# Designing a minibinder for an ASCH domain protein

The target is an ASCH domain-containing protein from Eubacteriales: MILFKPEHVEPILSGCKTQTRRLGKKRWKVGSVHQCRLSYRMEPFAYVRVTAVRRERLGNITDDDARREGYLSVEAYREAFERIYGFWDPDVDVWVVDFELVRQS

The starting binder, a helical minibinder of 82 residues: DENLEHMADLIYYALDKFPDDPDKQEKYAIKVVKRYSKSYDKEDIKLAIEVLEEELGSEPEEKRKKYKKLFKKLKKFVESLK

In silico complex, binder last:
């Protein structure tokens, strides 16, 4: 299971958002399929297959990466990251999860 | 606009950042839970903490014992929320 913000639902369903960066523990592995939910209690709005997992320095994010995250630029992503986590430190490492939308029924 | 998976990420980040300082881990984790409690029901926060505790079950026994004490304190703190 992967939780997403409401603003990411449409980008995920359209295939525009294919990446997420997460602090902390590696939670997902390549090849696994996960429910996408807004909360632990809500039904999934989509299913995704993890296509890559890698460790990157947060500050190495590019504008192309930011667009895959569903943001217009690195600056927009940085502002969102700060609001989400409460800080921005370009030297911390994050897990970068690449994924693709899968059809479920 | 935040989700509870990000709360769990921050709690785990504190464990990794202060690996041998349980007081700093606790202070940081409580501050994180307080922040998210402004936007989420305490039952959802409790569930997120339980999910994170289960995810840490793969850690070495000595770390699991230390984390179990922290999670007991976090759950008690969540019960005190409105």
């Amino acid at each position: 299971m992967i939780l997403f913000k409401p603003e990411h639902v449409e980008p995920i369903l359209s295939g525009c958002k294919t990446q997420t960066r997460r602090l902390g523990k590696k939670r997902w592995k390549v090849g696994s399929v996960h429910q996408c939910r807004l909360s632990y209690r809500m039904e999934p709005f989509a299913y995704v297959r993890v296509t890559a997992v890698r460790r990157e320095r947060l500050g190495n994010i590019t504008d192309d990466d930011a667009r895959r995250e569903g943001y217009l630029s690195v600056e927009a992503y940085r502002e969102a990251f700060e609001r989400i986590y409460g800080f921005w430190d370009p030297d911390v490492d994050v897990w970068v999860v690449d994924f693709e939308l899968v059809r479920q029924s | 606009d935040e989700n509870l998976e990000h709360m769990a990420d921050l709690i785990y980040y504190a464990l990794d950042k202060f690996p041998d300082d349980p007081d700093k881990q606790e202070k940081y984790a409580i501050k994180v839970v307080k922040r998210y409690s402004k936007s989420y029901d305490k039952e959802d926060i409790k569930l997120a903490i339980e999910v994170l505790e289960e995810e840490l079950g793969s850690e070495p026994e000595e770390k699991r014992k230390k984390y179990k004490k922290l999670f007991k304190k976090l759950k008690k703190f969540v019960e005190s929320l409105k």

The site spans the target's N-terminal residues, a largely basic stretch from Arg22 to Trp28, a loop bearing Tyr40 and Arg41, and the region from Glu82 to Val92. All structures and effects here are computed, with each outcome drawn from comparing predicted interfaces rather than from measurement.

Each variant is compared with the parent, the best design so far. Mutated residues belong to the binder, and the residues they contact belong to the target.

## His6Asp, Asp9Glu, Tyr13Val

In helix 1, His6 packs against Ile84 and Tyr85, and Tyr13 against Phe87. Asp9 contacts Leu23, salt-bridges Arg27 and hydrogen-bonds to Tyr85. What do aspartate in place of His6, glutamate in place of Asp9 and valine in place of Tyr13 do to predicted affinity?

Result: They lower it, leaving no reliable pose. Lost ring packing or a longer acid could be responsible.

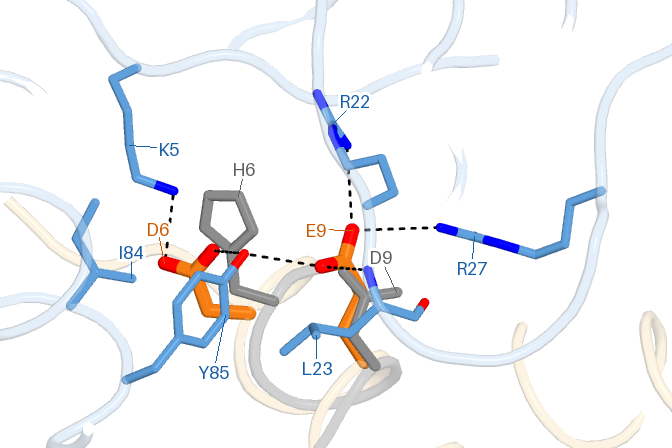
Asp9Glu and His6Asp near target Arg27, Ile84 and Tyr85, with old side chains gray, new ones orange and target residues blue. Here and below, any dashes link polar atoms that lie close in one sampled model; the text follows the consensus of the predictions, so the two can differ.

## Glu5Ile, Leu47Tyr

Glu5, in helix 1, packs against Ile2 and Leu3, hydrogen-bonds to Leu3's backbone and salt-bridges Arg22. Leu47, in helix 3, rests on Tyr40. Would isoleucine in place of Glu5 and tyrosine in place of Leu47 likely compromise the modelled hold?

Result: Yes, likely so. Ile5 packs against Leu3 and Phe4, and Tyr47 against Tyr40 and Arg41, but the new packing probably cannot replace Glu5's polar bonds.

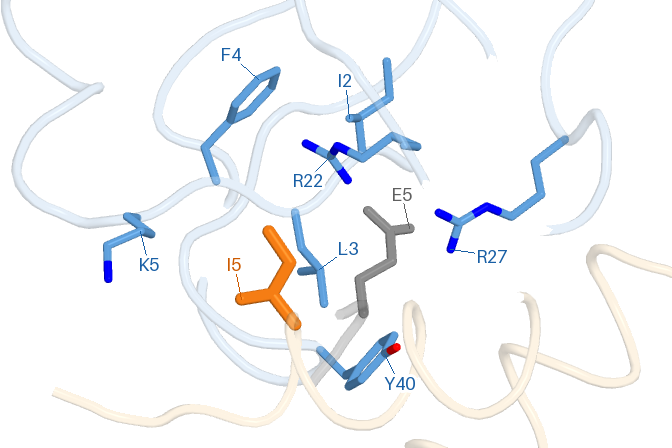
Glu5Ile near target Ile2, Leu3, Phe4 and Arg22.

## Asp9Lys

Asp9 bonds to both Arg27 and Tyr85. Weaker or stronger in prediction: the binder with lysine in place of Asp9?

Result: Much weaker, with no dependable pose. A positive charge beside target Arg27 presumably turns attraction into repulsion.

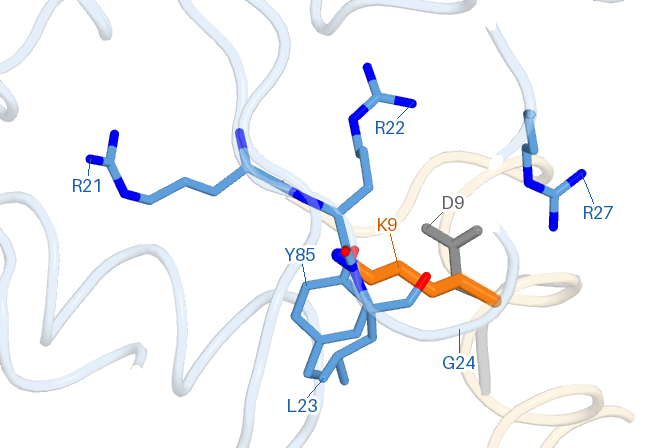
Asp9Lys laid onto the parent's pose, near target Arg22, Arg27 and Tyr85.

## Ser58Gln

Ser58, in helix 3, only grazes Lys25. Is predicted binding gained or reduced with glutamine in place of Ser58?

Result: Neither. Gln58 makes no lasting contact, suggesting that this position contributes little here.

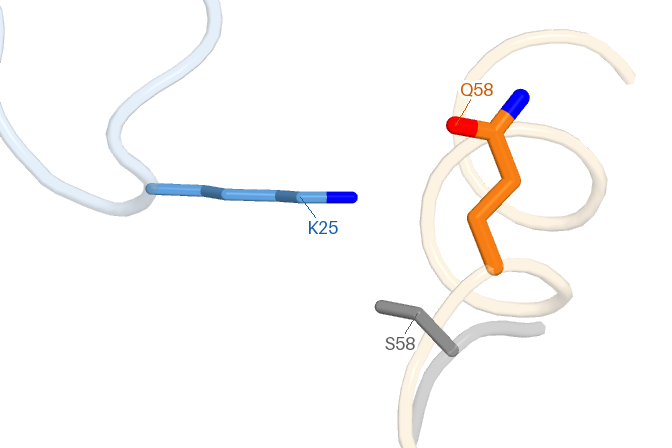
Ser58Gln near target Lys25.

## Leu4Ile, Tyr13Asn, Ser58Pro

Leu4, in helix 1, packs against Tyr40, Tyr13 meets Phe87, and Ser58 brushes Lys25. Will isoleucine in place of Leu4, asparagine in place of Tyr13 and proline in place of Ser58 strengthen modelled engagement?

Result: No, it weakens, and the pose is uncertain. Asparagine offers little hydrophobic surface and proline can disrupt helices, but no mutation is isolated.

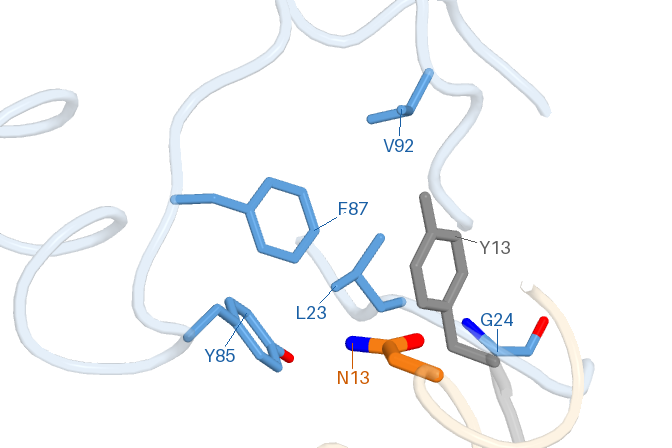
Tyr13Asn laid onto the parent's pose, near target Leu23, Phe87 and Val92.

## Glu2Asp, His6Leu, Ala48Val

Glu2, in the N-terminal loop, contacts Ile84; His6 contacts Ile84 and Tyr85; Ala48, in helix 3, contacts Tyr40. What do aspartate in place of Glu2, leucine in place of His6 and valine in place of Ala48 do to predicted affinity?

Result: They lower it sharply, and no trustworthy pose emerges. Both variants lacking His6 fare poorly, hinting that its ring matters, though each carries other mutations.

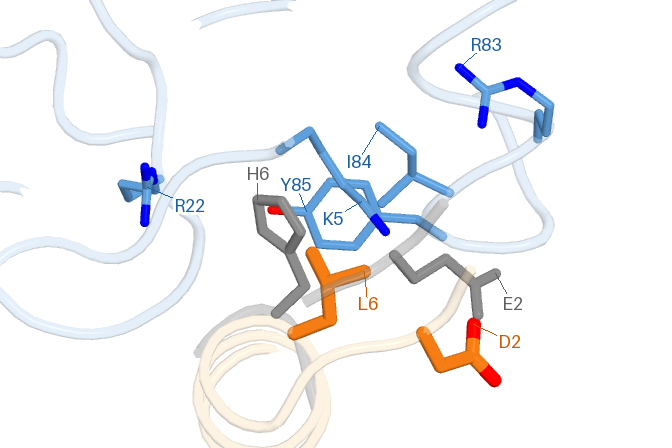
His6Leu and Glu2Asp near target Arg83, Ile84 and Tyr85.

## Asp9Leu, Arg35Gln

Asp9 pairs with Arg27, while Arg35, in helix 2, hydrogen-bonds to the backbone of Arg83 and Ile84. Would leucine in place of Asp9 and glutamine in place of Arg35 likely compromise the modelled hold?

Result: Yes, severely, with no credible pose. Leucine cannot make Asp9's polar bonds, and glutamine has less reach than arginine; either could matter.

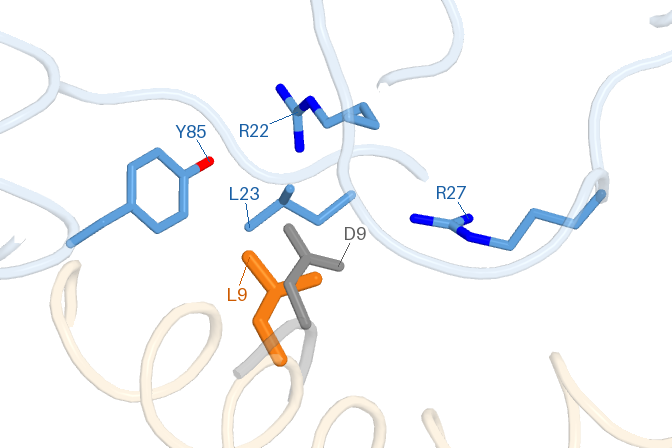
Asp9Leu near target Leu23, Arg27 and Tyr85.

## Glu2Gly

Glu2 lies against Ile84. Weaker or stronger in prediction: the binder with glycine in place of Glu2?

Result: Much stronger, and this becomes the parent. Gly2 only skims Arg83 and Ile84, but binder Asp1 gains a backbone hydrogen bond to target Lys5, and binder Leu56 reaches target Lys25. A smaller, more flexible residue may let the terminus settle.

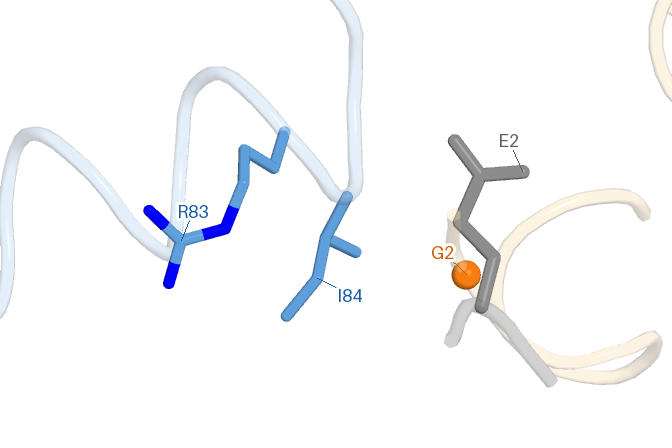
Glu2Gly near target Arg83 and Ile84.

## Tyr13Met

In the new parent, Tyr13 packs against Leu23, Phe87 and Val92. Is predicted binding gained or reduced with methionine in place of Tyr13?

Result: Neither. Met13 retains only Leu23, so hydrophobic contact without a ring may suffice.

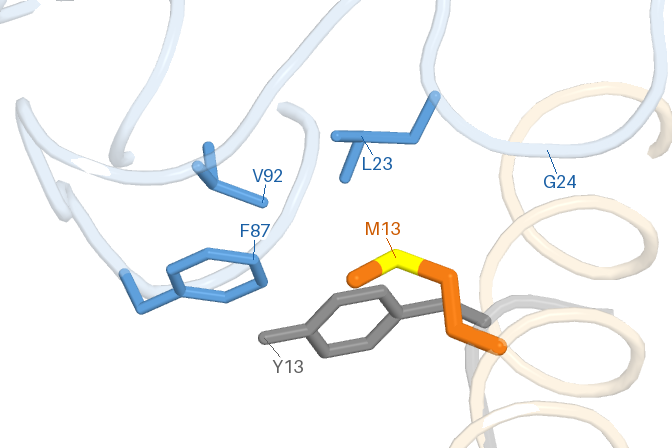
Tyr13Met near target Leu23, Phe87 and Val92.

## Ala8Glu, Lys66Gln

Ala8, in helix 1, hardly reaches Arg27, and Lys66, in helix 4, has no stable contact. Will glutamate in place of Ala8 and glutamine in place of Lys66 strengthen modelled engagement?

Result: Yes, and both carry forward. Glu8 salt-bridges Arg27, hydrogen-bonds to Tyr40 and packs against both, while Gln66 stays off the interface. Glu8 is the likelier contributor, though it is not tested alone.

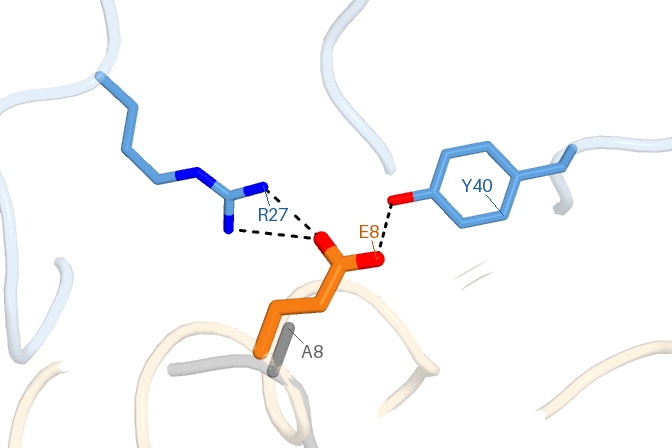
Ala8Glu near target Arg27 and Tyr40.

## Glu5Gln, Asp16Glu, Glu79Lys

Glu5 bonds to Leu3, Arg22 and Arg27 and packs against Ile2 and Trp28. Asp16, in helix 1, grazes Gly24; Glu79, in helix 4, has no steady partner. What do glutamine in place of Glu5, glutamate in place of Asp16 and lysine in place of Glu79 do to predicted affinity?

Result: Nothing meaningful, so the parent stays. Gln5 hydrogen-bonds to Arg22 and adds a bond to Met1's backbone, while the other two remain marginal or uninvolved. Position 5 seems to need hydrogen bonding more than charge.

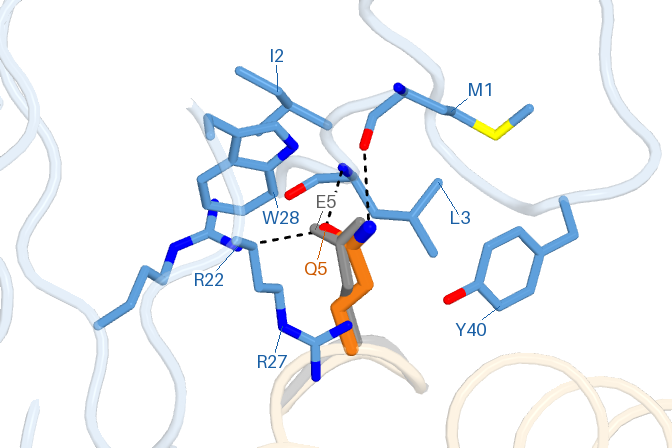
Glu5Gln near target Met1, Leu3, Arg22 and Trp28.

## Tyr12Phe, Ala48Lys, Glu55Leu

Tyr12, in helix 1, packs against Gly24, Lys25 and Arg27. In helix 3, Ala48 now just brushes Tyr40, and Glu55 salt-bridges Arg27. Would phenylalanine in place of Tyr12, lysine in place of Ala48 and leucine in place of Glu55 likely compromise the modelled hold?

Result: Yes, greatly. Phe12 keeps the same packing, but Leu55 loses the salt bridge. Lys48 hydrogen-bonds to Tyr40, which binder Glu8 and Val51 no longer contact. The helix 3 mutations are therefore the likelier causes.

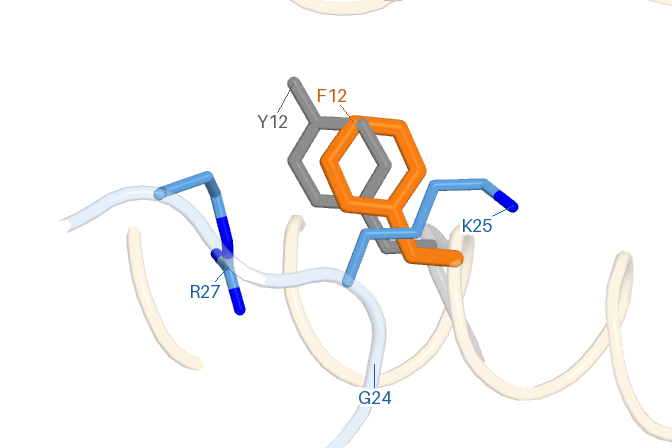
Tyr12Phe near target Gly24, Lys25 and Arg27.

## Asp1Ser, Glu5Gln, Tyr12Ser

Asp1's backbone bonds to Lys5, Glu5 salt-bridges Arg22, and Tyr12 covers Gly24, Lys25 and Arg27. Weaker or stronger in prediction: the binder with serine in place of Asp1, glutamine in place of Glu5 and serine in place of Tyr12?

Result: Stronger, and all three enter the parent. Ser1 and Gly2 form backbone-to-backbone bonds with target Arg83 and Ile84, respectively. Gln5 again bonds to Met1 and Arg22. Ser12 hydrogen-bonds to Lys25's backbone, and binder Leu15 and Asp16 now pack against that lysine. Smaller side chains may allow a closer fit, though the credit cannot be divided.

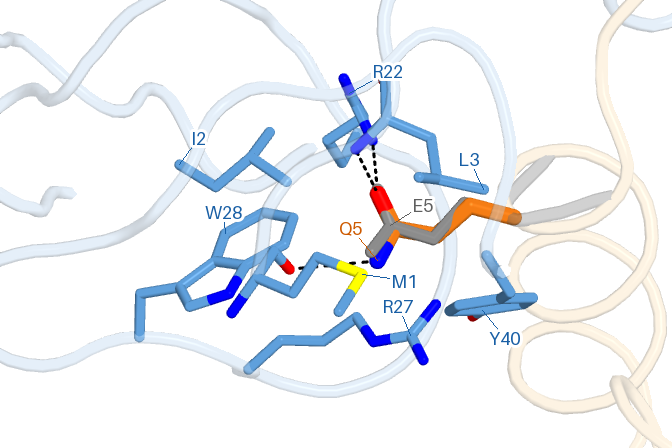
Glu5Gln near target Met1, Leu3, Arg22, Arg27 and Trp28.

## Glu8Asn, Val51Leu

Glu8 bonds to Arg27 and Tyr40, and Val51, in helix 3, packs against Tyr40. Is predicted binding gained or reduced with asparagine in place of Glu8 and leucine in place of Val51?

Result: Neither. Asn8 keeps only the Tyr40 hydrogen bond. Binder Leu4 and Ala48 join Leu51 against that ring, perhaps offsetting the lost salt bridge.

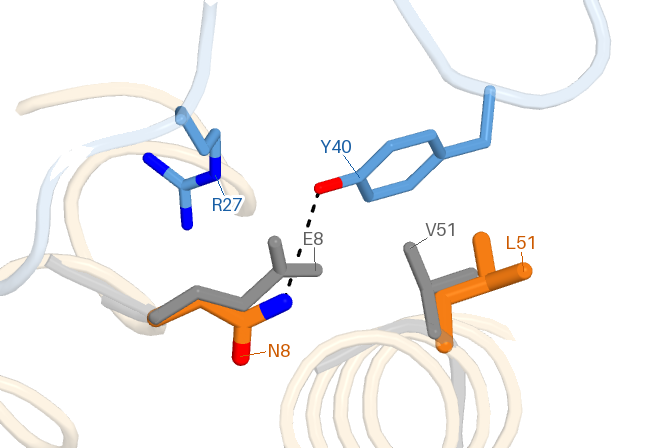
Glu8Asn and Val51Leu near target Arg27 and Tyr40.

## Glu8Leu, Leu47Ile

Glu8 links Arg27 and Tyr40, while Leu47 rests on Tyr40. Will leucine in place of Glu8 and isoleucine in place of Leu47 strengthen modelled engagement?

Result: No, it stays about the same. Leu8 scarcely contacts either partner, and Ile47 preserves the packing. Glu8's bonds appear dispensable here, perhaps because binder Leu4 reaches Tyr40 and binder Asp9 salt-bridges Arg22.

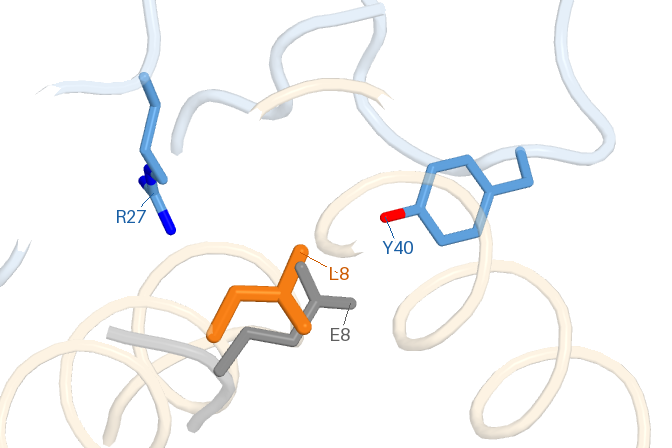
Glu8Leu near target Arg27 and Tyr40.

## Gly2Trp, Asp16Trp, Glu43Trp

Gly2 bonds to Ile84's backbone, Asp16 salt-bridges Lys25, and Glu43, in helix 3, grazes Arg41. What does tryptophan in place of Gly2, Asp16 and Glu43 do to predicted affinity?

Result: It lowers it sharply. Trp2 packs against Arg83 and Ile84, and Trp43 against Arg41, but Trp16 finds no steady partner. The backbone bonds of binder positions 1 and 2 vanish, suggesting that bulk dislodges the terminus.

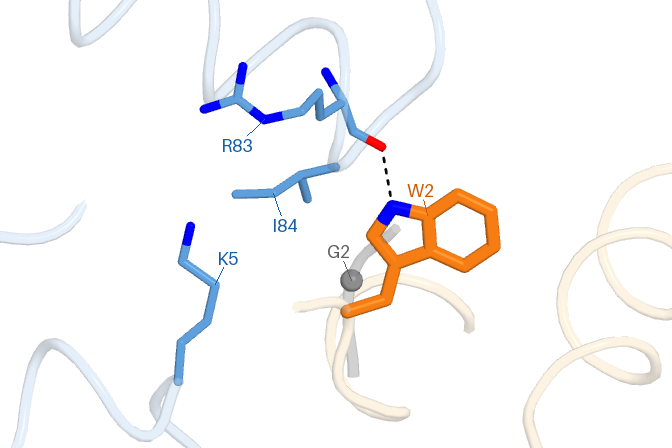
Gly2Trp near target Lys5, Arg83 and Ile84.

## What the target wants

The best design is the parent carrying Ser1, Gly2, Gln5, Glu8, Ser12 and Gln66. It is predicted to bind far better than the start, with a confidently modelled interface.

Its sequence: SGNLQHMEDLISYALDKFPDDPDKQEKYAIKVVKRYSKSYDKEDIKLAIEVLEEELGSEPEEKRKQYKKLFKKLKKFVESLK

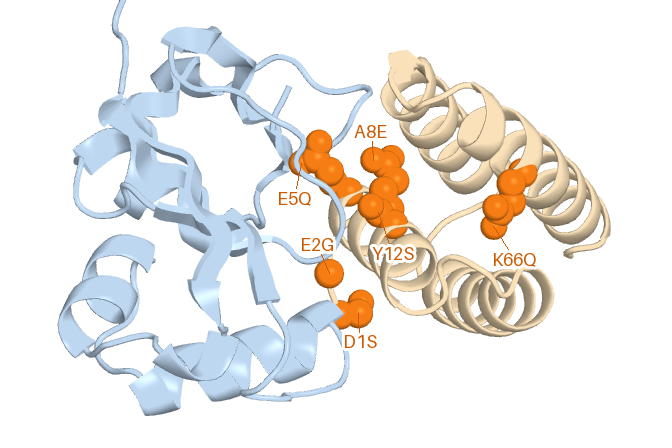
The final complex, with the target pale blue, the binder pale orange and side chains that differ from the start as orange spheres.

The predictions favor a compact binder N-terminus, especially glycine at position 2, whose backbone can lie along target Arg83 and Ile84. Helix 1 carries most of the interface. It favors glutamine or glutamate at position 5 for the target's N-terminal backbone and Arg22, histidine at 6 against Ile84 and Tyr85, and aspartate at 9 for Arg27 and Tyr85. Position 13 suits tyrosine or methionine against target Leu23, while position 8 is fairly tolerant.

Around this core, the models retain binder Ser12 and Asp16 at target Lys25, Arg35 and Tyr36 along the target backbone from Arg83 to Tyr85, Leu47 and Val51 on Tyr40, and Glu55 at Arg27.

The predictions most clearly disfavor lysine at binder position 9. From combined mutations, they also argue against bulk at position 2 and against trading the polar side chains at 5, 9 or 55 for hydrophobic ones.